The site treated here poses a mixed chemical problem. A strip of hydrophobic strand lies between acidic groups on one side and basic groups on the other, so a binder has to cover greasy surface while giving each nearby charge a suitable partner. The target is a putative pterin-4-alpha-carbinolamine dehydratase from the Terrabacteria group, an enzyme family that helps recycle pterin cofactors. The sequence shown may be one domain of it.

Target sequence: MSDLSREQCVKPQKGMPPLSGNEVDNLLPLAEGWLVIDSEEVPKLQKTFRFKRYKDALDFVVAVGWAADEQDHHPKITIEYGKVTVEWWTHVINGLHRNDFIMAAKTDEIYRSREDTKPRIS

On the target, the hydrophobic strip is L35, V36 and I37. D38 and E41 supply negative charge beside it, and R50 and K83 supply positive charge on neighbouring strands. G21 and V24, on a helix, and P43, on a strand, form a further patch with V36. The binder is a nanobody.

Starting nanobody sequence: QVQLQESGGGLVQAGGSLRLSCAASGSNFSKSTLGWYRQAPGKQRELVAAITRWRYTNYANSVKGRFTISRDNAANTVYLQMNSLKPEDTAVYYCNVITSNPDDPAPDYWGQGTQVTVSS

Folding the sequences together gives this model.
């Protein structure tokens, strides 16, 4: 089973084309709940994460920020009461790269790991 | 600025197919992201499928492999081909423009939609 969250980002080469629609279709199942959006005329990978407490949202944003710095690949993050929206794209190609899916998977792992430290009610 | 009209709904037996159309008027169809939503009675409106200007597509998990969104920029029309229909697909289907900024409020206006009813 492919685990994108364990991959490391690579430096994109200038001028390489963004991922094709078919390549994105193959990667989206590995980034469950992420959507390809048109933001400021750039295709970006986006997901919204829900939180009951603003402090938990802040902790999540900080953790994602550290992961972004570690991989030298940075997202747009929007925090609001009750939710955080994360957008990944690759600036140098003005579109989607495998790195964006790697970071989406790492973002999901960060979110899931926080839920794993809380008691579950089933 | 963009006016949208859904059509193509109807009554169909489970396992059947239906094709929805969404005709748009307005100057920016080819640069818009368009989506199909549905709303069953007592449920929230949910995104079913979306297509960007580059034709990247998104699908709800419940319809993957069965539904196909497409666009014809020359005809200013978005389509939803629905195959292998199930009673659970019964809903009013709406098309709308999806804004490029997720923080923008959803448009206040929605069309009448088109009713899809899947009988067992």
């Amino acid at each position: 089973m492919s685990d994108l969250s364990r991959e490391q980002c690579v430096k994109p080469q200038k001028g390489m084309p963004p991922l094709s629609g078919n390549e994105v279709d193959n990667l989206l199942p590995l980034a469950e709940g992420w959507l390809v959006i048109d933001s400021e005329e750039v295709p970006k990978l986006q997901k919204t994460f829900r939180f009951k407490r603003y402090k938990d949202a802040l902790d999540f944003v900080v953790a994602v920020g550290w992961a972004a710095d570690e991989q030298d690949h940075h997202p747009k993050i929007t925090i609001e009461y009750g939710k955080v929206t994360v957008e990944w794209w690759t600036h140098v190609i003005n579109g989607l790269h495998r790195n964006d899916f790697i970071m989406a998977a790492k973002t999901d792992e960060i979110y899931r790991s926080r839920e794993d430290t809380k008691p579950r009610i089933s | 600025q963009v006016q949208l009209q859904e059509s193509g709904g109807g009554l169909v037996q489970a396992g059947g197919s239906l094709r929805l159309s969404c005709a748009a008027s307005g100057s920016n169809f080819s640069k818009s992201t368009l989506g199909w939503y549905r709303q069953a009675p007592g449920k929230q409106r949910e995104l079913v499928a979306a297509i960007t200007r580059w034709r990247y597509t998104n699908y709800a998990n419940s319809v993957k492999g069965r539904f196909t969104i497409s666009r014809d920029n020359a005809a200013n029309t978005v389509y939803l081909q629905m195959n292998s229909l199930k009673p659970e697909d019964t809903a009013v289907y709406y098309c709308n423009v999806i804004t490029s900024n997720p923080d923008d409020p959803a448009p206040d206006y929605w069309g009448q939609g088109t009713q899809v009813t899947v009988s067992s």

All structures here are models, and every statement about binding rests on computed interface scores rather than on laboratory measurement.

In the starting model, CDR2 did most of the work. T52 packed on V36, R53 formed a salt bridge with D38 and packed on E41, and W54 lay against D38, E41, V42 and P43. Y56 packed on G21, V24, V36 and P43 while its side chain hydrogen-bonded to the backbone of L19. N58 packed on L35 and hydrogen-bonded to the backbone of V36. In CDR3, P102 packed on Q46.

The first mutant carried D103Q and D104E, both in CDR3. D103 had sat close to the target's E80, a like charge, while D104 had no steady contact. Together the edits were expected to enhance affinity, and the mutant became the working design. Q103 now packed on L35, and E104 still had no steady partner. Relief of the repulsion between D103 and E80 is a plausible reason.

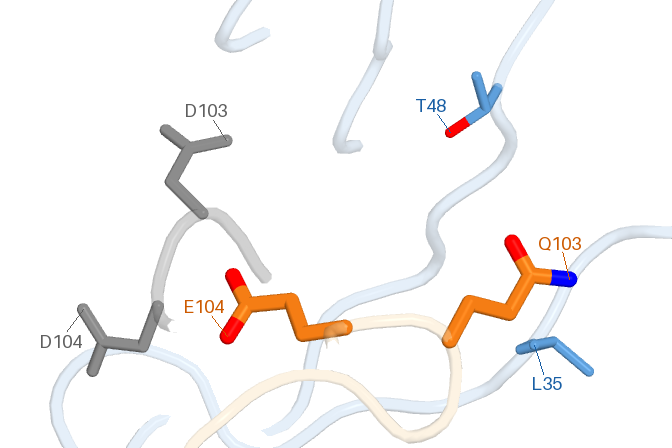
D103Q and D104E near target residues L35 and T48, with the old side chains gray, the new ones orange and the target's residues blue. Here and below, any dashes link polar atoms that lie close in one sampled model; the discussion ignores those that don't recur across predictions.

Two CDR2 edits followed, R53S and W54R. They replaced the arginine paired with D38 and the tryptophan lying over D38, E41, V42 and P43. This mutant, too, was expected to enhance affinity, and it was carried forward. S53 hydrogen-bonded to D38 through both backbone and side chain, R54 packed on P43 and hydrogen-bonded to the backbone of N94, and the binder's T33, in CDR1, gained hydrogen bonds to D38. These polar contacts may have made up for the lost salt bridge.

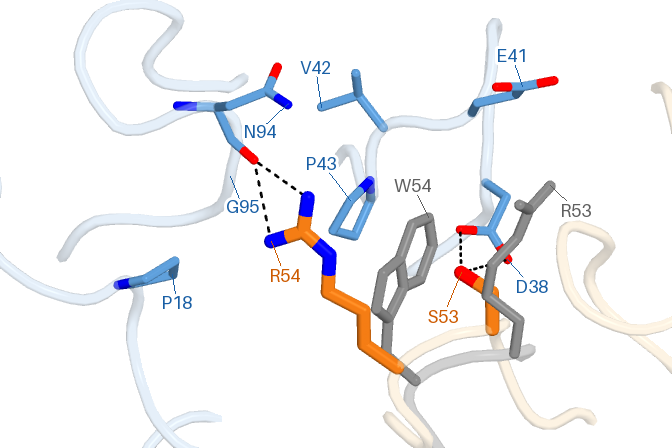
R53S and W54R beside target residues D38, E41, V42, P43 and N94.

I98A and P102A then trimmed two hydrophobic side chains in CDR3. I98 had made only slight contact with I37, whereas P102 had packed on L35 and I37. The pair was expected to reduce affinity, and the working design stood. A98 still touched I37 lightly, while A102 and S100 each made a backbone hydrogen bond to Q46. Loss of hydrophobic surface is a likely cause, though this mutant cannot say which edit mattered.

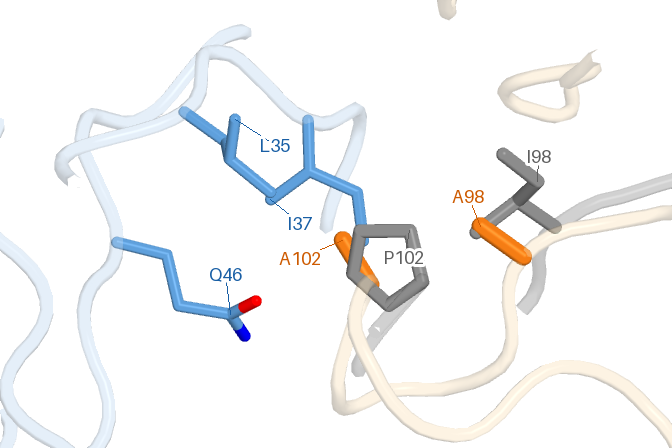
I98A and P102A facing target residues L35, I37 and Q46.

The next mutant combined R54W, which restored the starting tryptophan, with T99R in CDR3. R54 had packed on P43 and bonded to the backbone of N94; T99 had no steady contact. Affinity was expected to fall greatly, so the mutant was set aside. W54 kept the packing on P43 but not the bond to N94, R99 only grazed Q46, and S100 gained a backbone hydrogen bond to Q46. Those changes look too small to explain so large a drop.

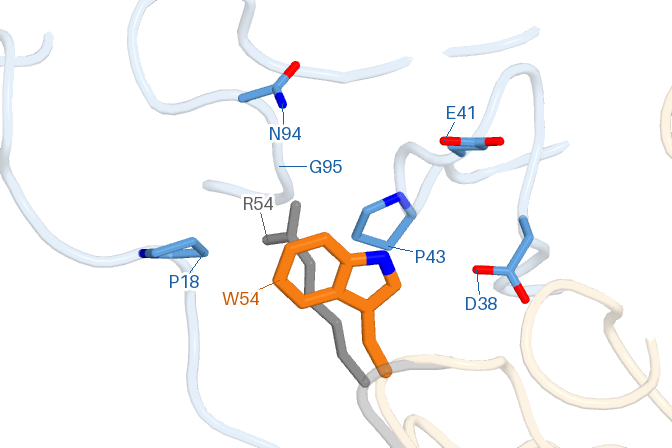
R54W beside target residues D38, E41, P43 and N94.

R54K and Y56R were tried together. The first kept the positive charge at 54; the second replaced the tyrosine that packed on G21, V24, V36 and P43 and bonded to the backbone of L19. The mutant was expected to reduce affinity greatly, and the working design was kept. The model gave no dependable placement, so no new contacts can be assigned. A charged chain in place of an aromatic ring suits that mostly hydrophobic patch poorly, which may be part of the reason.

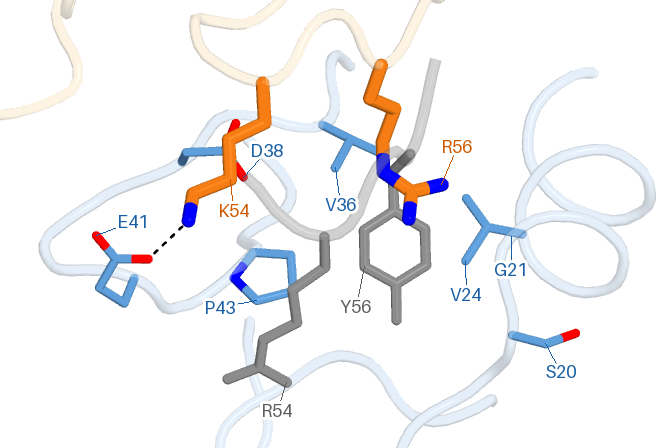
R54K and Y56R near target residues G21, V24, V36 and P43.

Y56N and N58S altered two neighbouring CDR2 contacts: the same tyrosine, and the asparagine that packed on L35 and hydrogen-bonded to the backbone of V36. A large loss of affinity was expected, and the mutant was dropped. Its pose was too uncertain to read contacts from. Both new side chains are smaller, so lost packing is a reasonable inference, but the two effects cannot be separated.

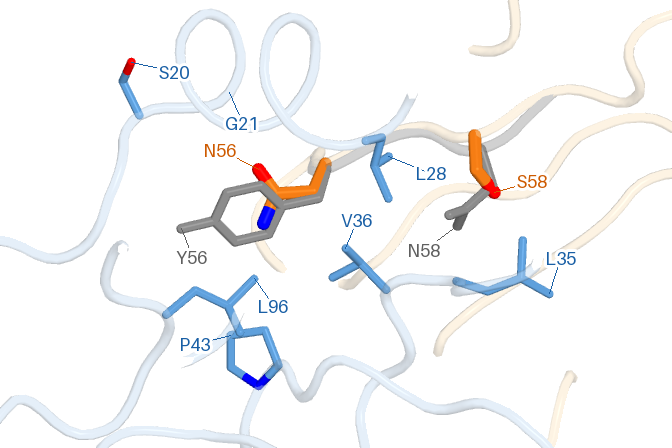
Y56N and N58S near target residues G21, L35, V36 and P43.

T33V in CDR1 was paired with T57Q in CDR2. T33 had hydrogen bonds to D38 through both its backbone and its side chain, and T57 had touched D25 and L28 only lightly. This mutant was expected to reduce affinity greatly and went no further. The complex could not be modelled with confidence. Valine is close to threonine in size but has no hydroxyl, so losing the side chain's bonds to D38 is a likely contributor.

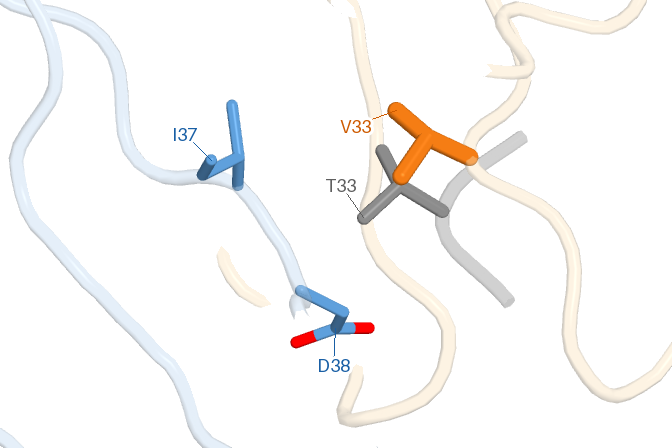
T33V beside target residues I37 and D38.

S32K in CDR1 came with P102A in CDR3. S32 had brushed D38, and P102 had packed on L35 and I37. The mutant was expected to enhance affinity and became the new working design. K32 still made only slight contact with D38, and A102 only light contact with L35, I37 and Q46. Lysine's positive charge near acidic D38 may have helped, but the contacts do not settle it. The result does show that P102A can be tolerated, at least beside S32K.

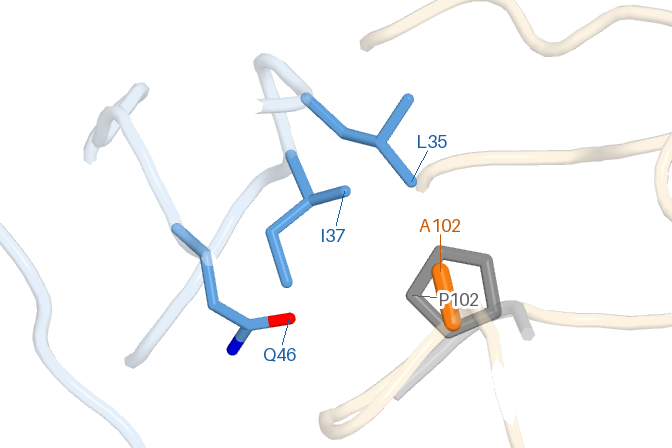
P102A near target residues L35, I37 and Q46.

N101D and D108G both fell in CDR3. N101 had hydrogen-bonded to T48, while D108 had no steady contact. The pair was expected to leave affinity about unchanged, and the working design was retained. D101 kept the bond to T48, packed on that residue and added a salt bridge with K83, while G108 remained without a steady contact. The contacts do not show why the added charge pair brought no gain.

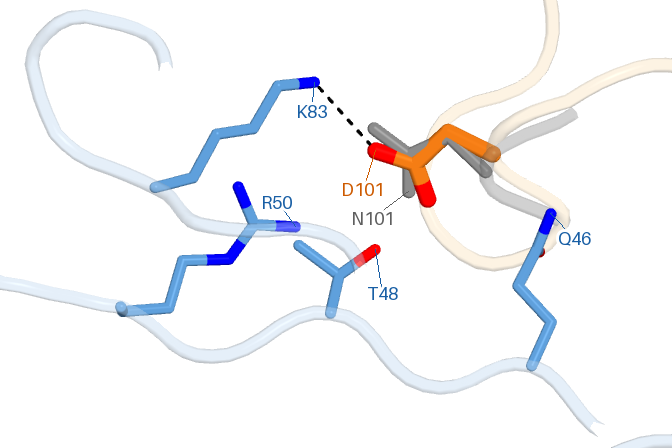
N101D near target residues T48, R50 and K83.

With Y56T and Q103L, the CDR2 tyrosine was changed again, along with a CDR3 glutamine that had hydrogen-bonded to the backbone of G33. The mutant was expected to reduce affinity greatly and was rejected. No trustworthy pose emerged. Threonine is too small to fill the space of an aromatic ring, and leucine's side chain cannot hydrogen-bond; either loss could have contributed.

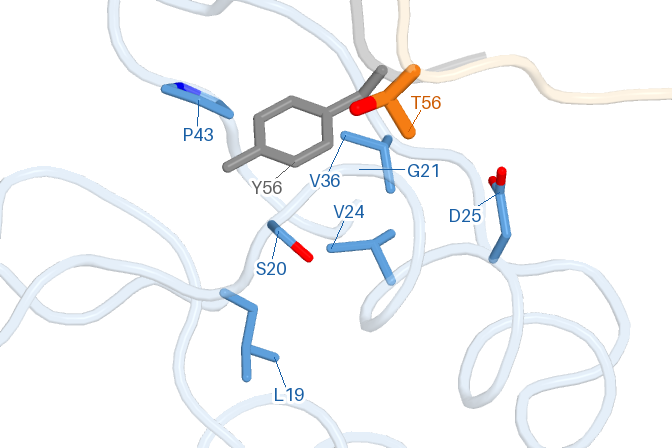
Y56T near target residues L19, G21, V24, V36 and P43.

I98V and N101M made one CDR3 side chain slightly smaller and turned a polar one hydrophobic. I98 had touched I37 lightly, and N101 had bonded to T48. Little change in affinity was expected, so the working design stayed in place. V98 packed on I37, while M101 packed on L35 and K47 and made a backbone hydrogen bond to Q46. The added hydrophobic contact may have offset the lost bond to T48.

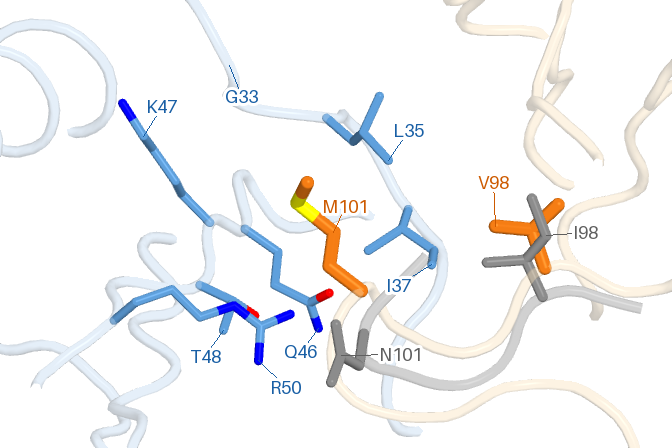
I98V and N101M near target residues L35, I37, Q46, K47 and T48.

Y56R returned, this time with E104R in CDR3. In the working design E104 formed salt bridges with R50 and K83, and Y56 held its usual patch. The mutant was expected to reduce affinity greatly and was not carried forward. Its modelled interface was too uncertain to describe. R104 would set a positive charge against two others, and this probably added to the cost of losing the tyrosine.

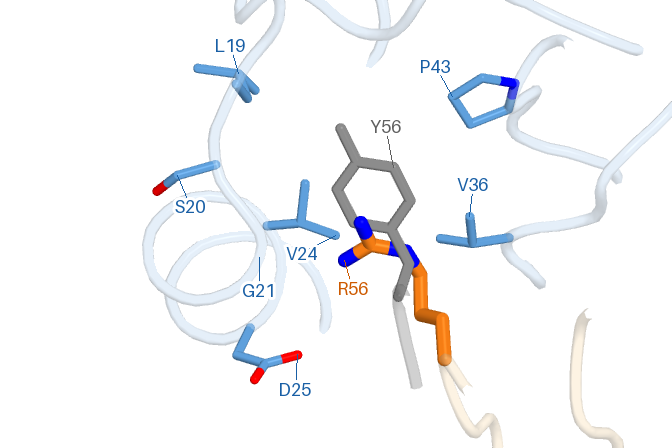
Y56R near target residues L19, G21, V24, V36 and P43.

R54E and Y56V reversed a charge and removed an aromatic ring within CDR2. R54 had packed on P43 and bonded to the backbone of N94; Y56 had its contacts with L19, G21, V24, V36 and P43. Again affinity was expected to drop sharply, and the working design was unchanged. No reliable contacts could be drawn from the model. Valine is hydrophobic but lacks tyrosine's ring and hydroxyl, so greasiness alone may not be enough at 56.

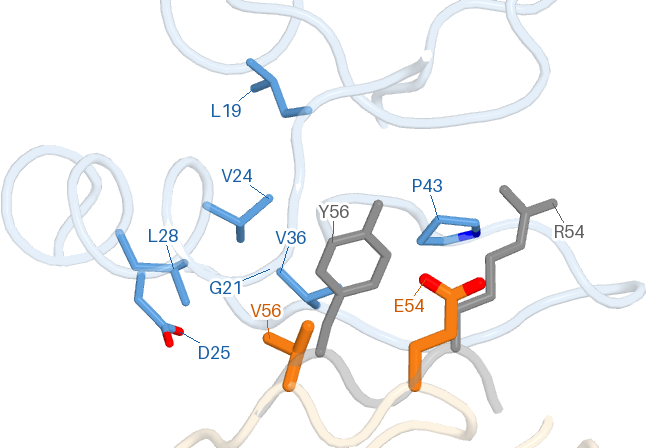
R54E and Y56V near target residues L19, G21, V24, V36 and P43.

T52R and N58L changed two CDR2 residues facing the hydrophobic strip. T52 had packed on V36 and I37, and N58 on L35 with a bond to the backbone of V36. The combination was expected to reduce affinity greatly and was discarded. The binder's position could not be predicted with confidence. Arginine is large and charged for a spot against V36 and I37, and leucine's side chain cannot replace asparagine's hydrogen bond.

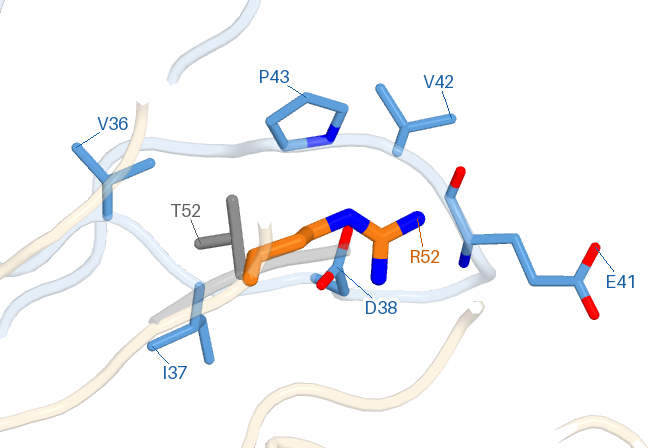
T52R near target residues V36, I37 and D38.

T33I and Y56N spanned CDR1 and CDR2. T33 had packed on I37 as well as hydrogen-bonding to D38, and Y56 had its established contacts. A large reduction in affinity was expected, and the mutant was abandoned. The model did not settle on a clear pose. Isoleucine, like valine, has no hydroxyl to offer D38, and asparagine has no aromatic ring, so both edits may have contributed.

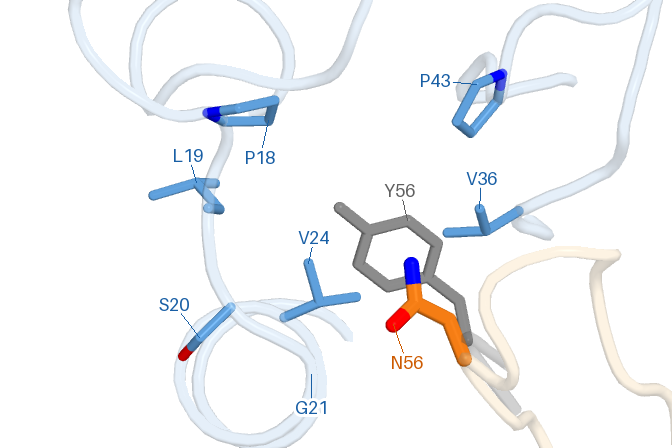
Y56N near target residues L19, G21, V24, V36 and P43.

N58P was combined with E104D. N58 had packed on L35 and bonded to the backbone of V36, while E104 had paired with R50 and K83. The mutant was expected to reduce affinity greatly, leaving the working design as it was. Contacts could not be assigned reliably. Proline's side chain cannot make asparagine's hydrogen bond, a likely cost; aspartate keeps the negative charge on a shorter chain, and its share in the loss is unknown.

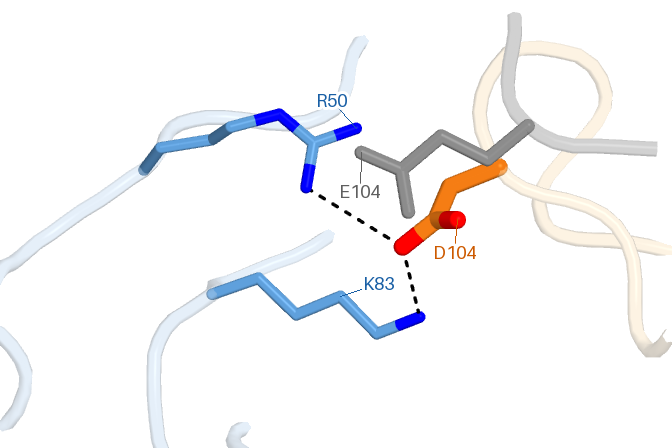
E104D near target residues R50 and K83.

S100I and N101D were neighbouring CDR3 edits. S100 had touched I37 and Q46 lightly, and N101 had bonded to T48. Affinity was expected to stay about the same, and neither edit was kept. I100 packed on T78 and T85, while D101 packed on T48, made a backbone hydrogen bond to Q46 and formed salt bridges with R50 and K83. Why these additions gave no net benefit is not evident from the contacts.

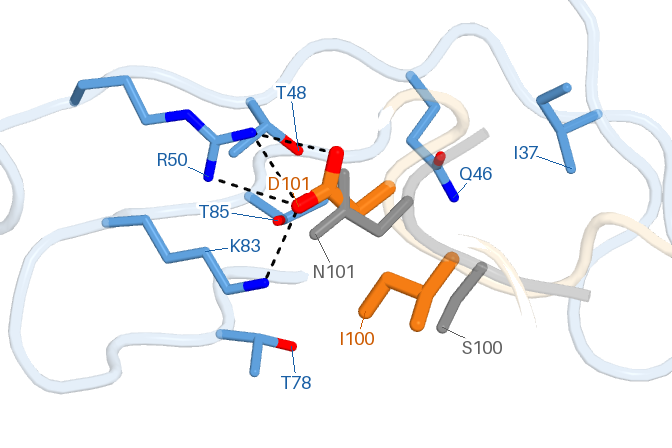
S100I and N101D near target residues T48, R50, T78, K83 and T85.

S53V in CDR2 was joined by N101F in CDR3. S53 had hydrogen-bonded to D38 through both backbone and side chain, and N101 had bonded to T48. The mutant was expected to enhance affinity and replaced the working design. V53 kept the backbone bond and packed on D38; F101 packed on L35 and I37 and made a backbone hydrogen bond to Q46. Elsewhere, T52 packed on D38, while A102, through its backbone, and Q103 hydrogen-bonded to K83. The binder's L47 lost its packing on L35, and E104 its salt bridge with K83. Aromatic cover over L35 and I37 is a plausible source of the gain, but the share of each edit is unresolved.

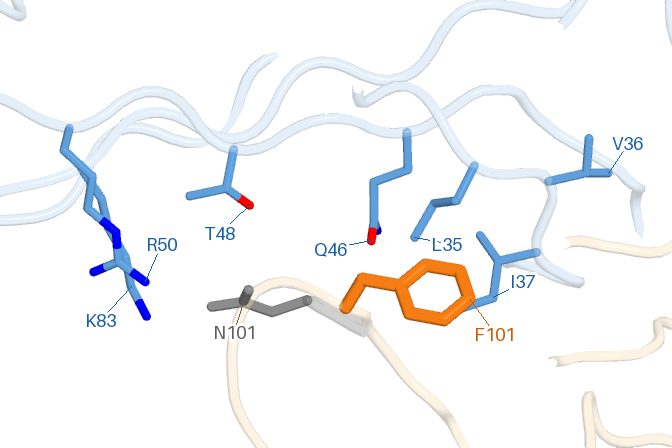
N101F near target residues L35, I37, Q46, T48 and K83.

This mutant was the best design overall, and its affinity was expected to be far higher than that of the starting nanobody. It differed from the start by S32K, R53V, W54R, N101F, P102A, D103Q and D104E.

Best nanobody sequence: QVQLQESGGGLVQAGGSLRLSCAASGSNFSKKTLGWYRQAPGKQRELVAAITVRRYTNYANSVKGRFTISRDNAANTVYLQMNSLKPEDTAVYYCNVITSFAQEPAPDYWGQGTQVTVSS

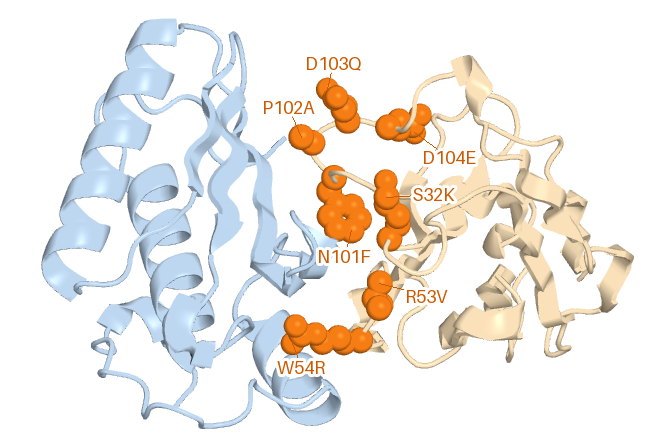
The whole complex, with the target pale blue, the binder pale orange and the side chains that differ from the start shown as orange spheres.

Taken together, the predictions favored a binder whose CDR2 holds the hydrophobic strip and its edges. Position 56 called for tyrosine, which pairs an aromatic ring for G21, V24, V36 and P43 with a hydrogen bond to the backbone of L19; arginine, asparagine, threonine and valine all came with large predicted losses, whatever edit accompanied them. Position 58 favored asparagine, which both packs on L35 and bonds to the backbone of V36, over serine, leucine or proline. Position 52 suited a small residue against V36 and I37, with arginine the only alternative tried. At 54, arginine outdid tryptophan, lysine and glutamate within the working design, and at 33 threonine, with its hydroxyl near D38, was favored over valine and isoleucine. Each of these edits had a partner, so the individual costs remain uncertain.

CDR3 was more forgiving. Position 101 accepted aspartate or methionine with little predicted change, and phenylalanine, covering L35 and I37, was part of a predicted gain. At 98, valine appeared tolerable, while alanine belonged to a pair that was expected to do worse. Alanine at 102 appeared in one unfavorable and one favorable pair. Near R50 and K83, a negative or neutral polar residue seems the safer choice, and a positive one is best avoided; near E80, the predictions leaned away from negative charge. Extra salt bridges from 101 to this basic region brought no predicted gain, so a new charge pair should not be assumed to help. The broad advice is to keep the CDR2 tyrosine and asparagine, give D38 hydrogen-bonding partners, and seek added hydrophobic cover from CDR3.